Interface edits in a nanobody designed against a Lachnospiraceae mRNA interferase

Target, an mRNA interferase from Lachnospiraceae: MVKNNHSRDIALRRGNIVWVDFGIYANRSKQGGIRPACIVSNNKCNEHSPVVTVVPITSKSKKKGLPTHIDVDKKDASGLIRDSVALTEQIQSIDKMDIRKVSGMITNQSVMKKITGGIAIQCGIYLMPELD

Starting binder, a 121-residue nanobody (VHH): QVQLVESGGGLVQAGGSLRLSCAASGFTSGEKVYWWYRQAPGKEREWVAAITDDGSDTWYADSVKGRFTISRDNAKNTVYLQMNSLKPEDTAVYYCNVDVVRGDELLETYWGQGTQVTVSA

Computed backbone of the complex, before any changes:
Amino acid sequence: MVKNNHSRDIALRRGNIVWVDFGIYANRSKQGGIRPACIVSNNKCNEHSPVVTVVPITSKSKKKGLPTHIDVDKKDASGLIRDSVALTEQIQSIDKMDIRKVSGMITNQSVMKKITGGIAIQCGIYLMPELD
Amino acid sequence: QVQLVESGGGLVQAGGSLRLSCAASGFTSGEKVYWWYRQAPGKEREWVAAITDDGSDTWYADSVKGRFTISRDNAKNTVYLQMNSLKPEDTAVYYCNVDVVRGDELLETYWGQGTQVTVSA
Repeated sequence: MVKNNHSRDIALRRGNIVWVDFGIYANRSKQGGIRPACIVSNNKCNEHSPVVTVVPITSKSKKKGLPTHIDVDKKDASGLIRDSVALTEQIQSIDKMDIRKVSGMITNQSVMKKITGGIAIQCGIYLMPELD
Repeated sequence: QVQLVESGGGLVQAGGSLRLSCAASGFTSGEKVYWWYRQAPGKEREWVAAITDDGSDTWYADSVKGRFTISRDNAKNTVYLQMNSLKPEDTAVYYCNVDVVRGDELLETYWGQGTQVTVSA
């Protein structure tokens, strides 16, 4: 039996845009919506762990000016059908089994750097903003 | 029932061209996004290009920009990938993929069985 012929064997990389089943806890949908997210865990984790770390992506939001909201426009990534925002403050661990598809990649490295910066701010790595 | 059948793969020398086709059938309704992915030997599957159902938007991986063109024939429900200026690093199995979406929500995703492209030096 060939173990590698299932779509769930698609490799996951930091920067991939994936569609995740967030289940009944999705605030916007009673349908248990499958929504886009960006993988932000390191690639050793992505290869070996049953879980990965993601940042949800949503259509452009009117909640702006937060250092944790990183613009991800269509031109910066494959797999986005509209200009979007990565919500780095909503970073979360998910089971790989909840990933329905790998749809693309953030291709603009400046955007990935900003996403990393937003995660660092959320996690207090840069000494909180009031210290600047 | 949904079926995706890729064709047009083969062996070509570097600098050459190939045109891949993906015939799609069994879809009833819904907004769709059509993708080409590829998987090289010993490497992981990666996206290559995408096109919206109405053809209004296209996307390309940086590694293929300017060389590959995705297009769609709505009447035949077929998606094409024109691959020009081929390089040995383009050698891979190429997969057709279709997403059925509603707004930001993915409803279904479908994969073909793939077609081999080999580019010799």

In the starting model, the binder's framework lay against the target strand spanning K101 to G104, and CDR2 met target K74, L80 and I81. CDR3 reached target W19, I34, S59 and K101. All structures and binding outcomes described here were computed rather than measured. Residues were numbered sequentially along each chain, not by an antibody scheme. Each trial edited the best design up to that point, called the working design.

Trial 1 tested V33A/L106F. Binder V33 in CDR1 grazed target I81, while L106 in CDR3 rested on target W19 and I34 and shared a backbone hydrogen bond with I34. Bearing these edits, the binder was predicted to bind less strongly. It could not be placed reliably, so the new contacts were unknown, although a rigid ring may have fitted poorly where leucine had sat.

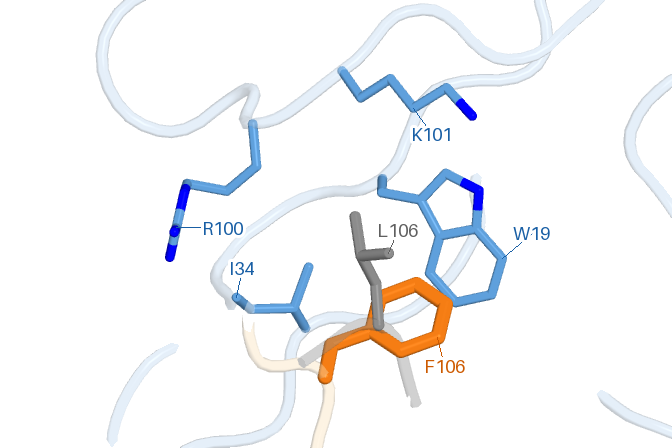
L106F laid onto the working design's pose, with the old side chain gray, the new one orange and target W19, I34, R100 and K101 blue. The close-ups each come from a single predicted structure, whose polar contacts are dashed; the description keeps to bonds found in a majority of the models.

Trial 2 made two CDR3 edits, D99I/D104T. Binder D99 had formed a salt bridge with target K101, and D104 a hydrogen bond with target S59. The predicted outcome for binding was a decline. No dependable pose emerged, but isoleucine could not have replaced the charge pairing with lysine.

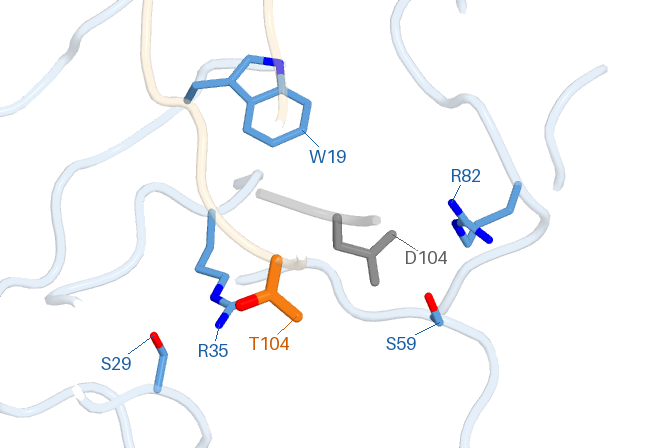
D104T laid onto the working design's pose, near target R35, S59 and R82.

Trial 3, D57E/N97Q, lengthened two side chains. Binder D57 in CDR2 had made a salt bridge with target K74, and N97 in CDR3 a hydrogen bond with target K101. Swapping in the pair left a weaker predicted binder, of uncertain placement. Both functional groups were preserved, which suggested that reach mattered at one or both positions.

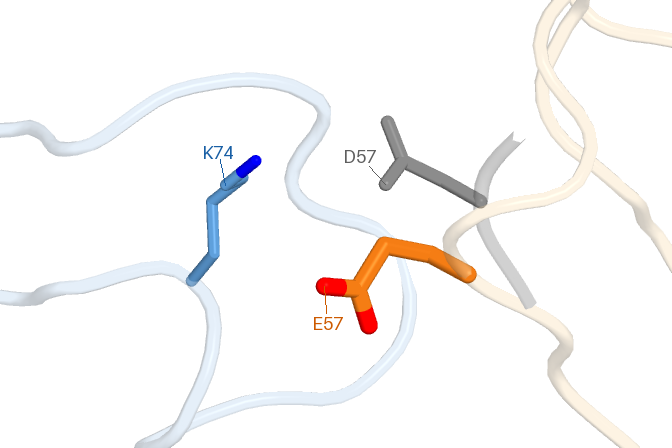
D57E beside target K74.

Trial 4 introduced D104N/L106Q, at the binder's hydrogen bond to target S59 and its nonpolar contact with target W19 and I34. This binder was a weaker predicted hit than the working design. Its interface was unresolved; the lost charge or a polar amide against nonpolar residues could have been responsible.

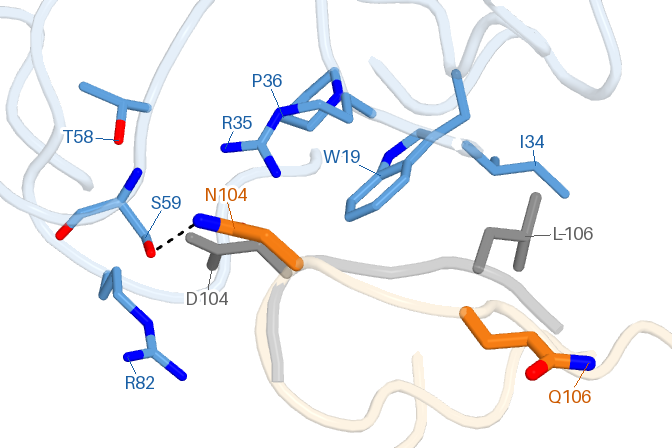
D104N/L106Q among target W19, I34, T58 and S59.

Trial 5, D99E/D104V, replaced the aspartates facing target K101 and S59. With these edits, the binder was expected to bind less strongly, and no trustworthy complex was obtained. Glutamate kept the charge but may have positioned it poorly, while valine's side chain could not form hydrogen bonds.

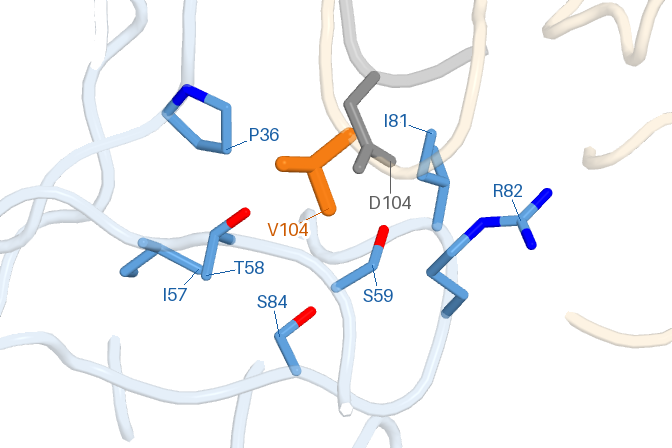
D104V near target T58, S59 and R82.

Trial 6 tested W59M/D104Q. Binder W59 in CDR2 had leaned on target I81 and hydrogen-bonded to the backbone of target L80, while D104 engaged target S59. The computed result was a decline in binding. The new contacts were undetermined, but methionine lacked both the flat face and the ring NH of tryptophan, a plausible cost alongside the lost aspartate.

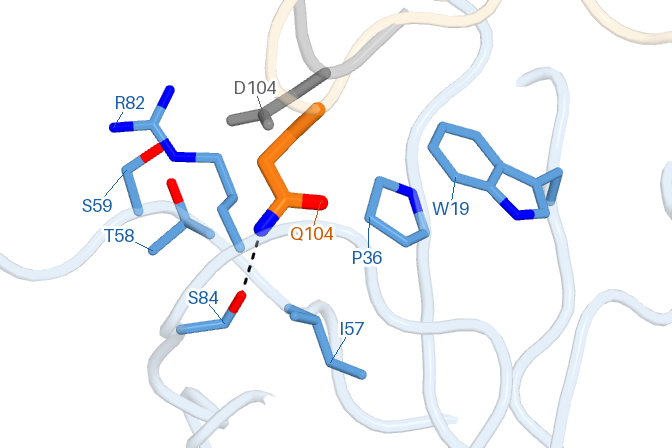
D104Q near target W19, T58, S59 and R82.

Trial 7, D57S/D99T, put hydroxyl side chains in place of the acids paired with target K74 and K101. The swap left a binder modelled as weaker, with no settled position on the target. Short neutral side chains were probably poor substitutes for the salt bridges.

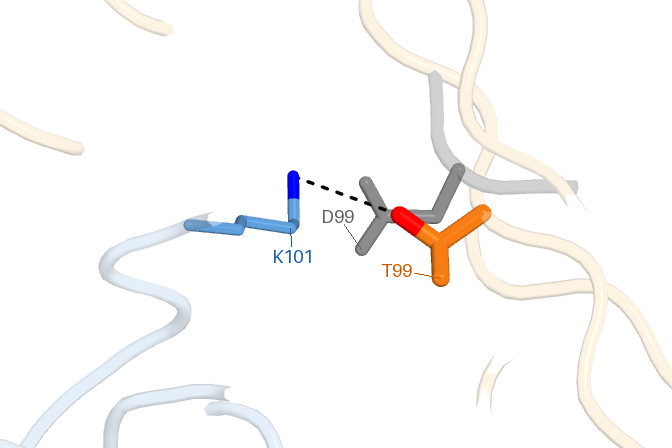
D99T beside target K101.

Trial 8 introduced D99Q/E105A. Binder D99 had paired with target K101, whereas E105, also in CDR3, only brushed target W19, G33, I34 and R35. The variant was a weaker predicted hit than the working design. It gave no reliable contacts to interpret, although losing the salt bridge was again a possible cause.

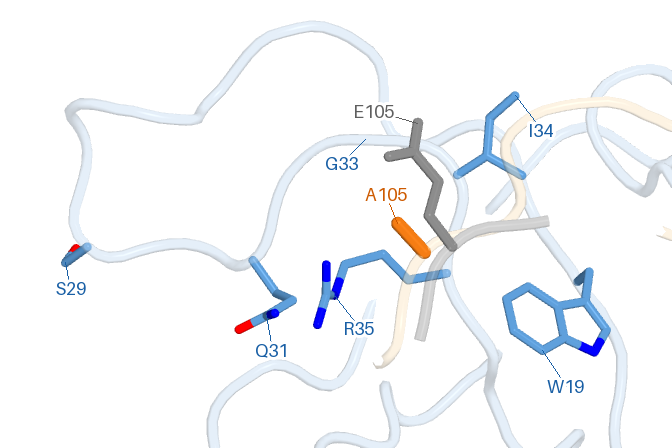
E105A near target W19, G33, I34 and R35.

Trial 9, V33A/D104A, trimmed the side chains that had skimmed target I81 and hydrogen-bonded to target S59. Bearing both alanines, the binder was predicted to bind less strongly, and its pose was uncertain. Five different replacements of D104 had now accompanied declines, consistent with a need for aspartate, though none was tested alone. The starting sequence remained the working design.

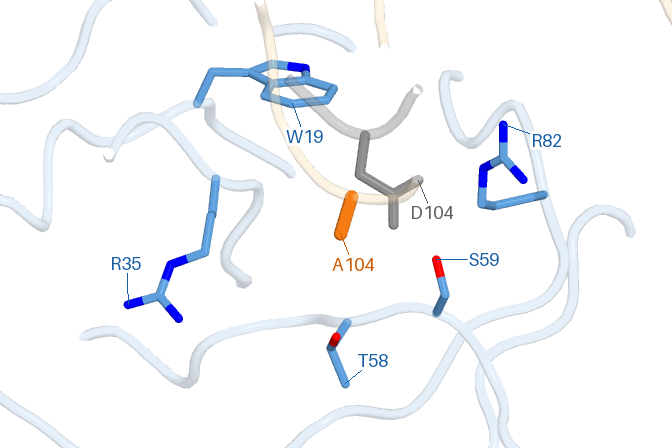
D104A near target R35, T58 and S59.

Trial 10 made the CDR3 edits V101I/E105L. Binder V101 had no persistent target contact, and E105 lay loosely against target W19 and G33 to R35. The predicted outcome was an improvement, and both edits entered the working design. Binder I101 now rested on target W19 and I81, and L105 on target G33 and R35. Isoleucine's extra carbon probably brought a nonpolar patch within reach, while leucine may have suited the exposed glycine backbone and the aliphatic stem of arginine. Their separate contributions were unknown.

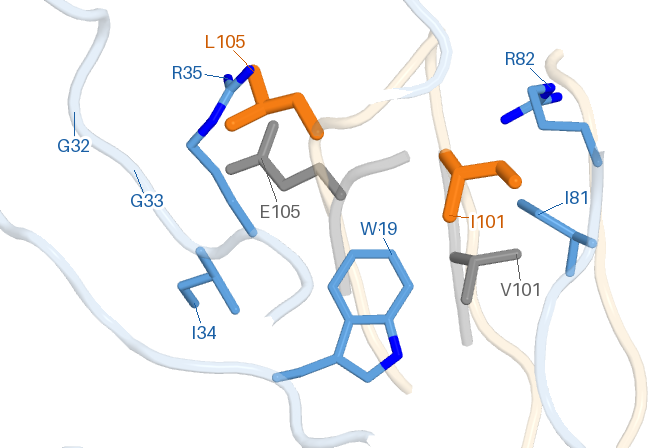
V101I/E105L with target W19, G33, R35 and I81.

Trial 11 tested E31I/I101Y. In the working design, CDR1 residue E31 formed a salt bridge with target R82, and I101 touched target W19 and I81. Swapping in these edits left a far weaker predicted binder that could not be confidently positioned. Tyrosine may have been too bulky for the patch, or binder position 31 may have needed an acid.

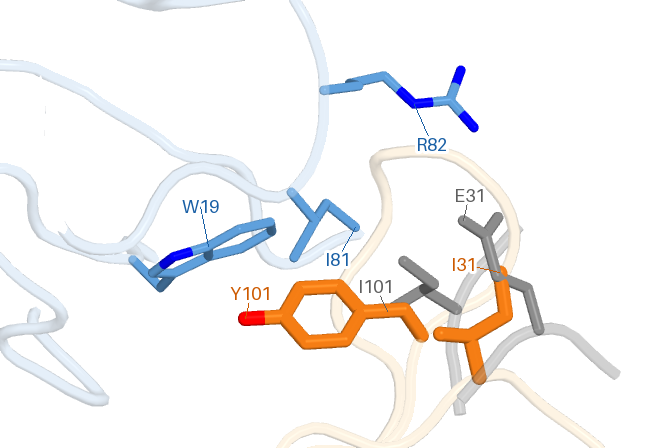
E31I/I101Y with target W19, I81 and R82.

Trial 12 introduced D104N/L106Y. Binder D104 by now hydrogen-bonded to target T58 and S59, including the S59 backbone, and L106 still sat on target W19 and I34. This binder was a far weaker predicted hit than the working design, and its contacts were unresolved. Asparagine may have disrupted the polar network by exchanging an acceptor for a donor, and tyrosine may have crowded the leucine site.

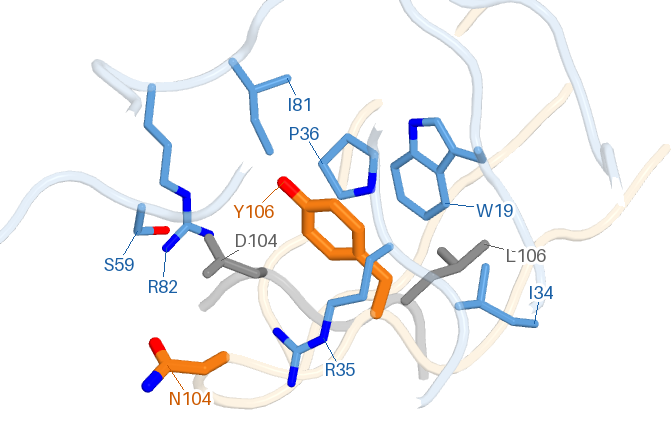
D104N/L106Y with target W19, I34 and S59.

Trial 13, E31D/W35S, shortened two CDR1 side chains. Binder E31 had paired with target R82, and W35 had lain against target S103. Bearing these edits, the binder was predicted to bind far more strongly, and it became the working design. D31 rested on target I81, while S35 made no lasting contact. Elsewhere, binder V33 shifted from target I81 to G79, and binder W59 gained hydrogen bonds to the backbone of target K74 and K75. Removing the bulky tryptophan may have let the binder settle more favorably, but neither edit was tested alone.

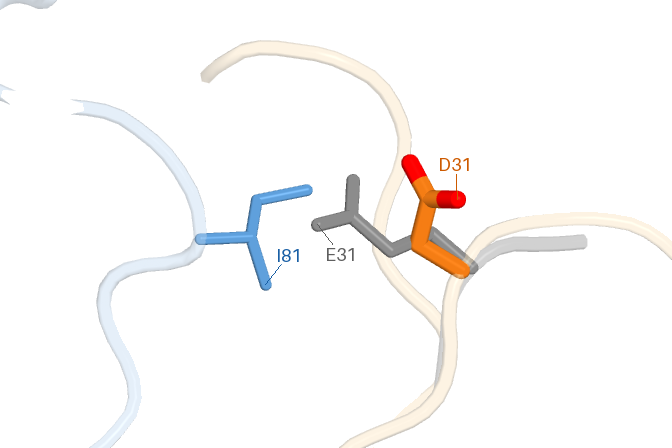
E31D beside target I81, with the previous binder laid onto the new pose.

Trial 14 applied L107M/E108D to two CDR3 residues that had only grazed target V2. The predicted outcome was essentially no change, and the edits were not carried forward. M107 still only brushed V2, while D108 hydrogen-bonded to the backbone of target M1. A bond to a potentially mobile chain end may have been worth little.

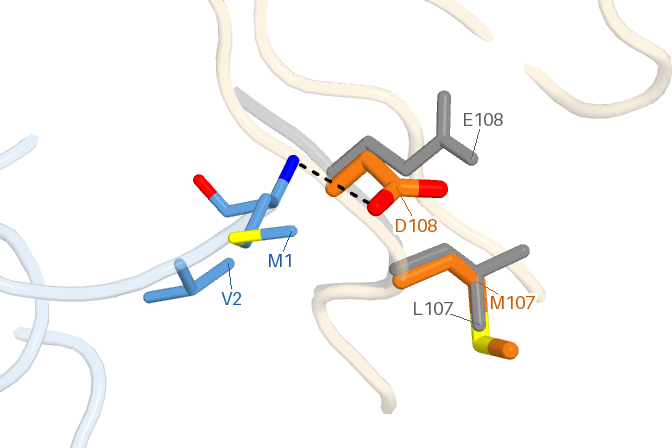
L107M/E108D with target M1 and V2.

Trial 15 tested V33I/L106E. Binder V33 had sat against target G79, and L106 among target V2, W19, I34 and K101. The swap left a far weaker predicted binder with no credible pose. Burying a carboxylate in largely nonpolar surroundings was probably costly despite the nearby lysine, and isoleucine may have crowded G79.

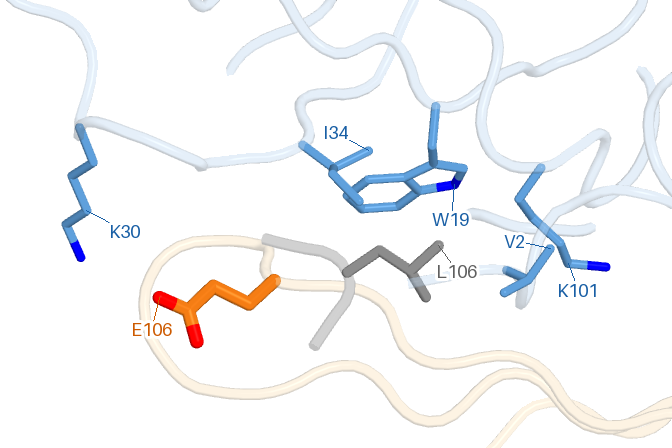
L106E among target V2, W19, I34 and K101.

The best design overall carried E31D/W35S/V101I/E105L. It was predicted to bind far better than the start, and its interface was modelled with confidence.

Final binder: QVQLVESGGGLVQAGGSLRLSCAASGFTSGDKVYSWYRQAPGKEREWVAAITDDGSDTWYADSVKGRFTISRDNAKNTVYLQMNSLKPEDTAVYYCNVDVIRGDLLLETYWGQGTQVTVSA

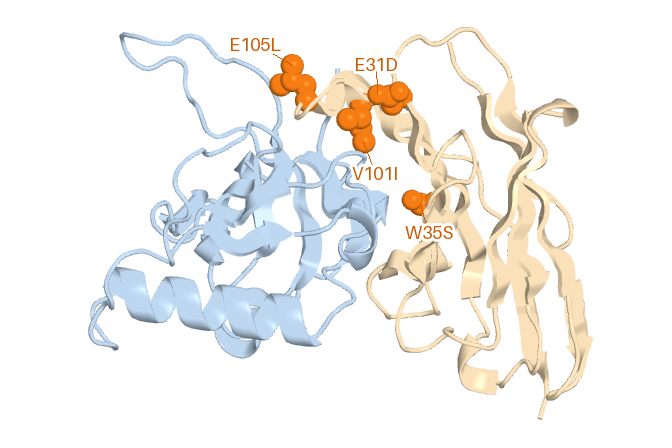
The whole final complex, with the target pale blue, the binder pale orange and the side chains that differ from the start as orange spheres.

Taken together, the predictions favored medium-sized aliphatic side chains in CDR3: isoleucine at 101 against target W19 and I81, leucine at 105 against target G33 and R35, and leucine at 106 against target W19 and I34. They also favored keeping short polar residues, with binder D57 facing target K74, N97 and D99 facing target K101, and D104 facing target T58 and S59. Binder W59 supplied packing and backbone hydrogen bonds along target K74 to S78. In CDR1, the preferred combination was aspartate at 31, valine at 33 and a small serine at 35. Framework residues Y37, E44, R45, W47 and W111 completed the modelled interface but were never varied.

Because every trial paired two edits, preferences at single positions remained inferences. Within that limit, the predictions argued against neutralizing or lengthening the binder's aspartates at 57, 99 and 104, replacing W59, resizing V33, placing aromatic rings at 101 or 106, and putting a polar or charged side chain at 106.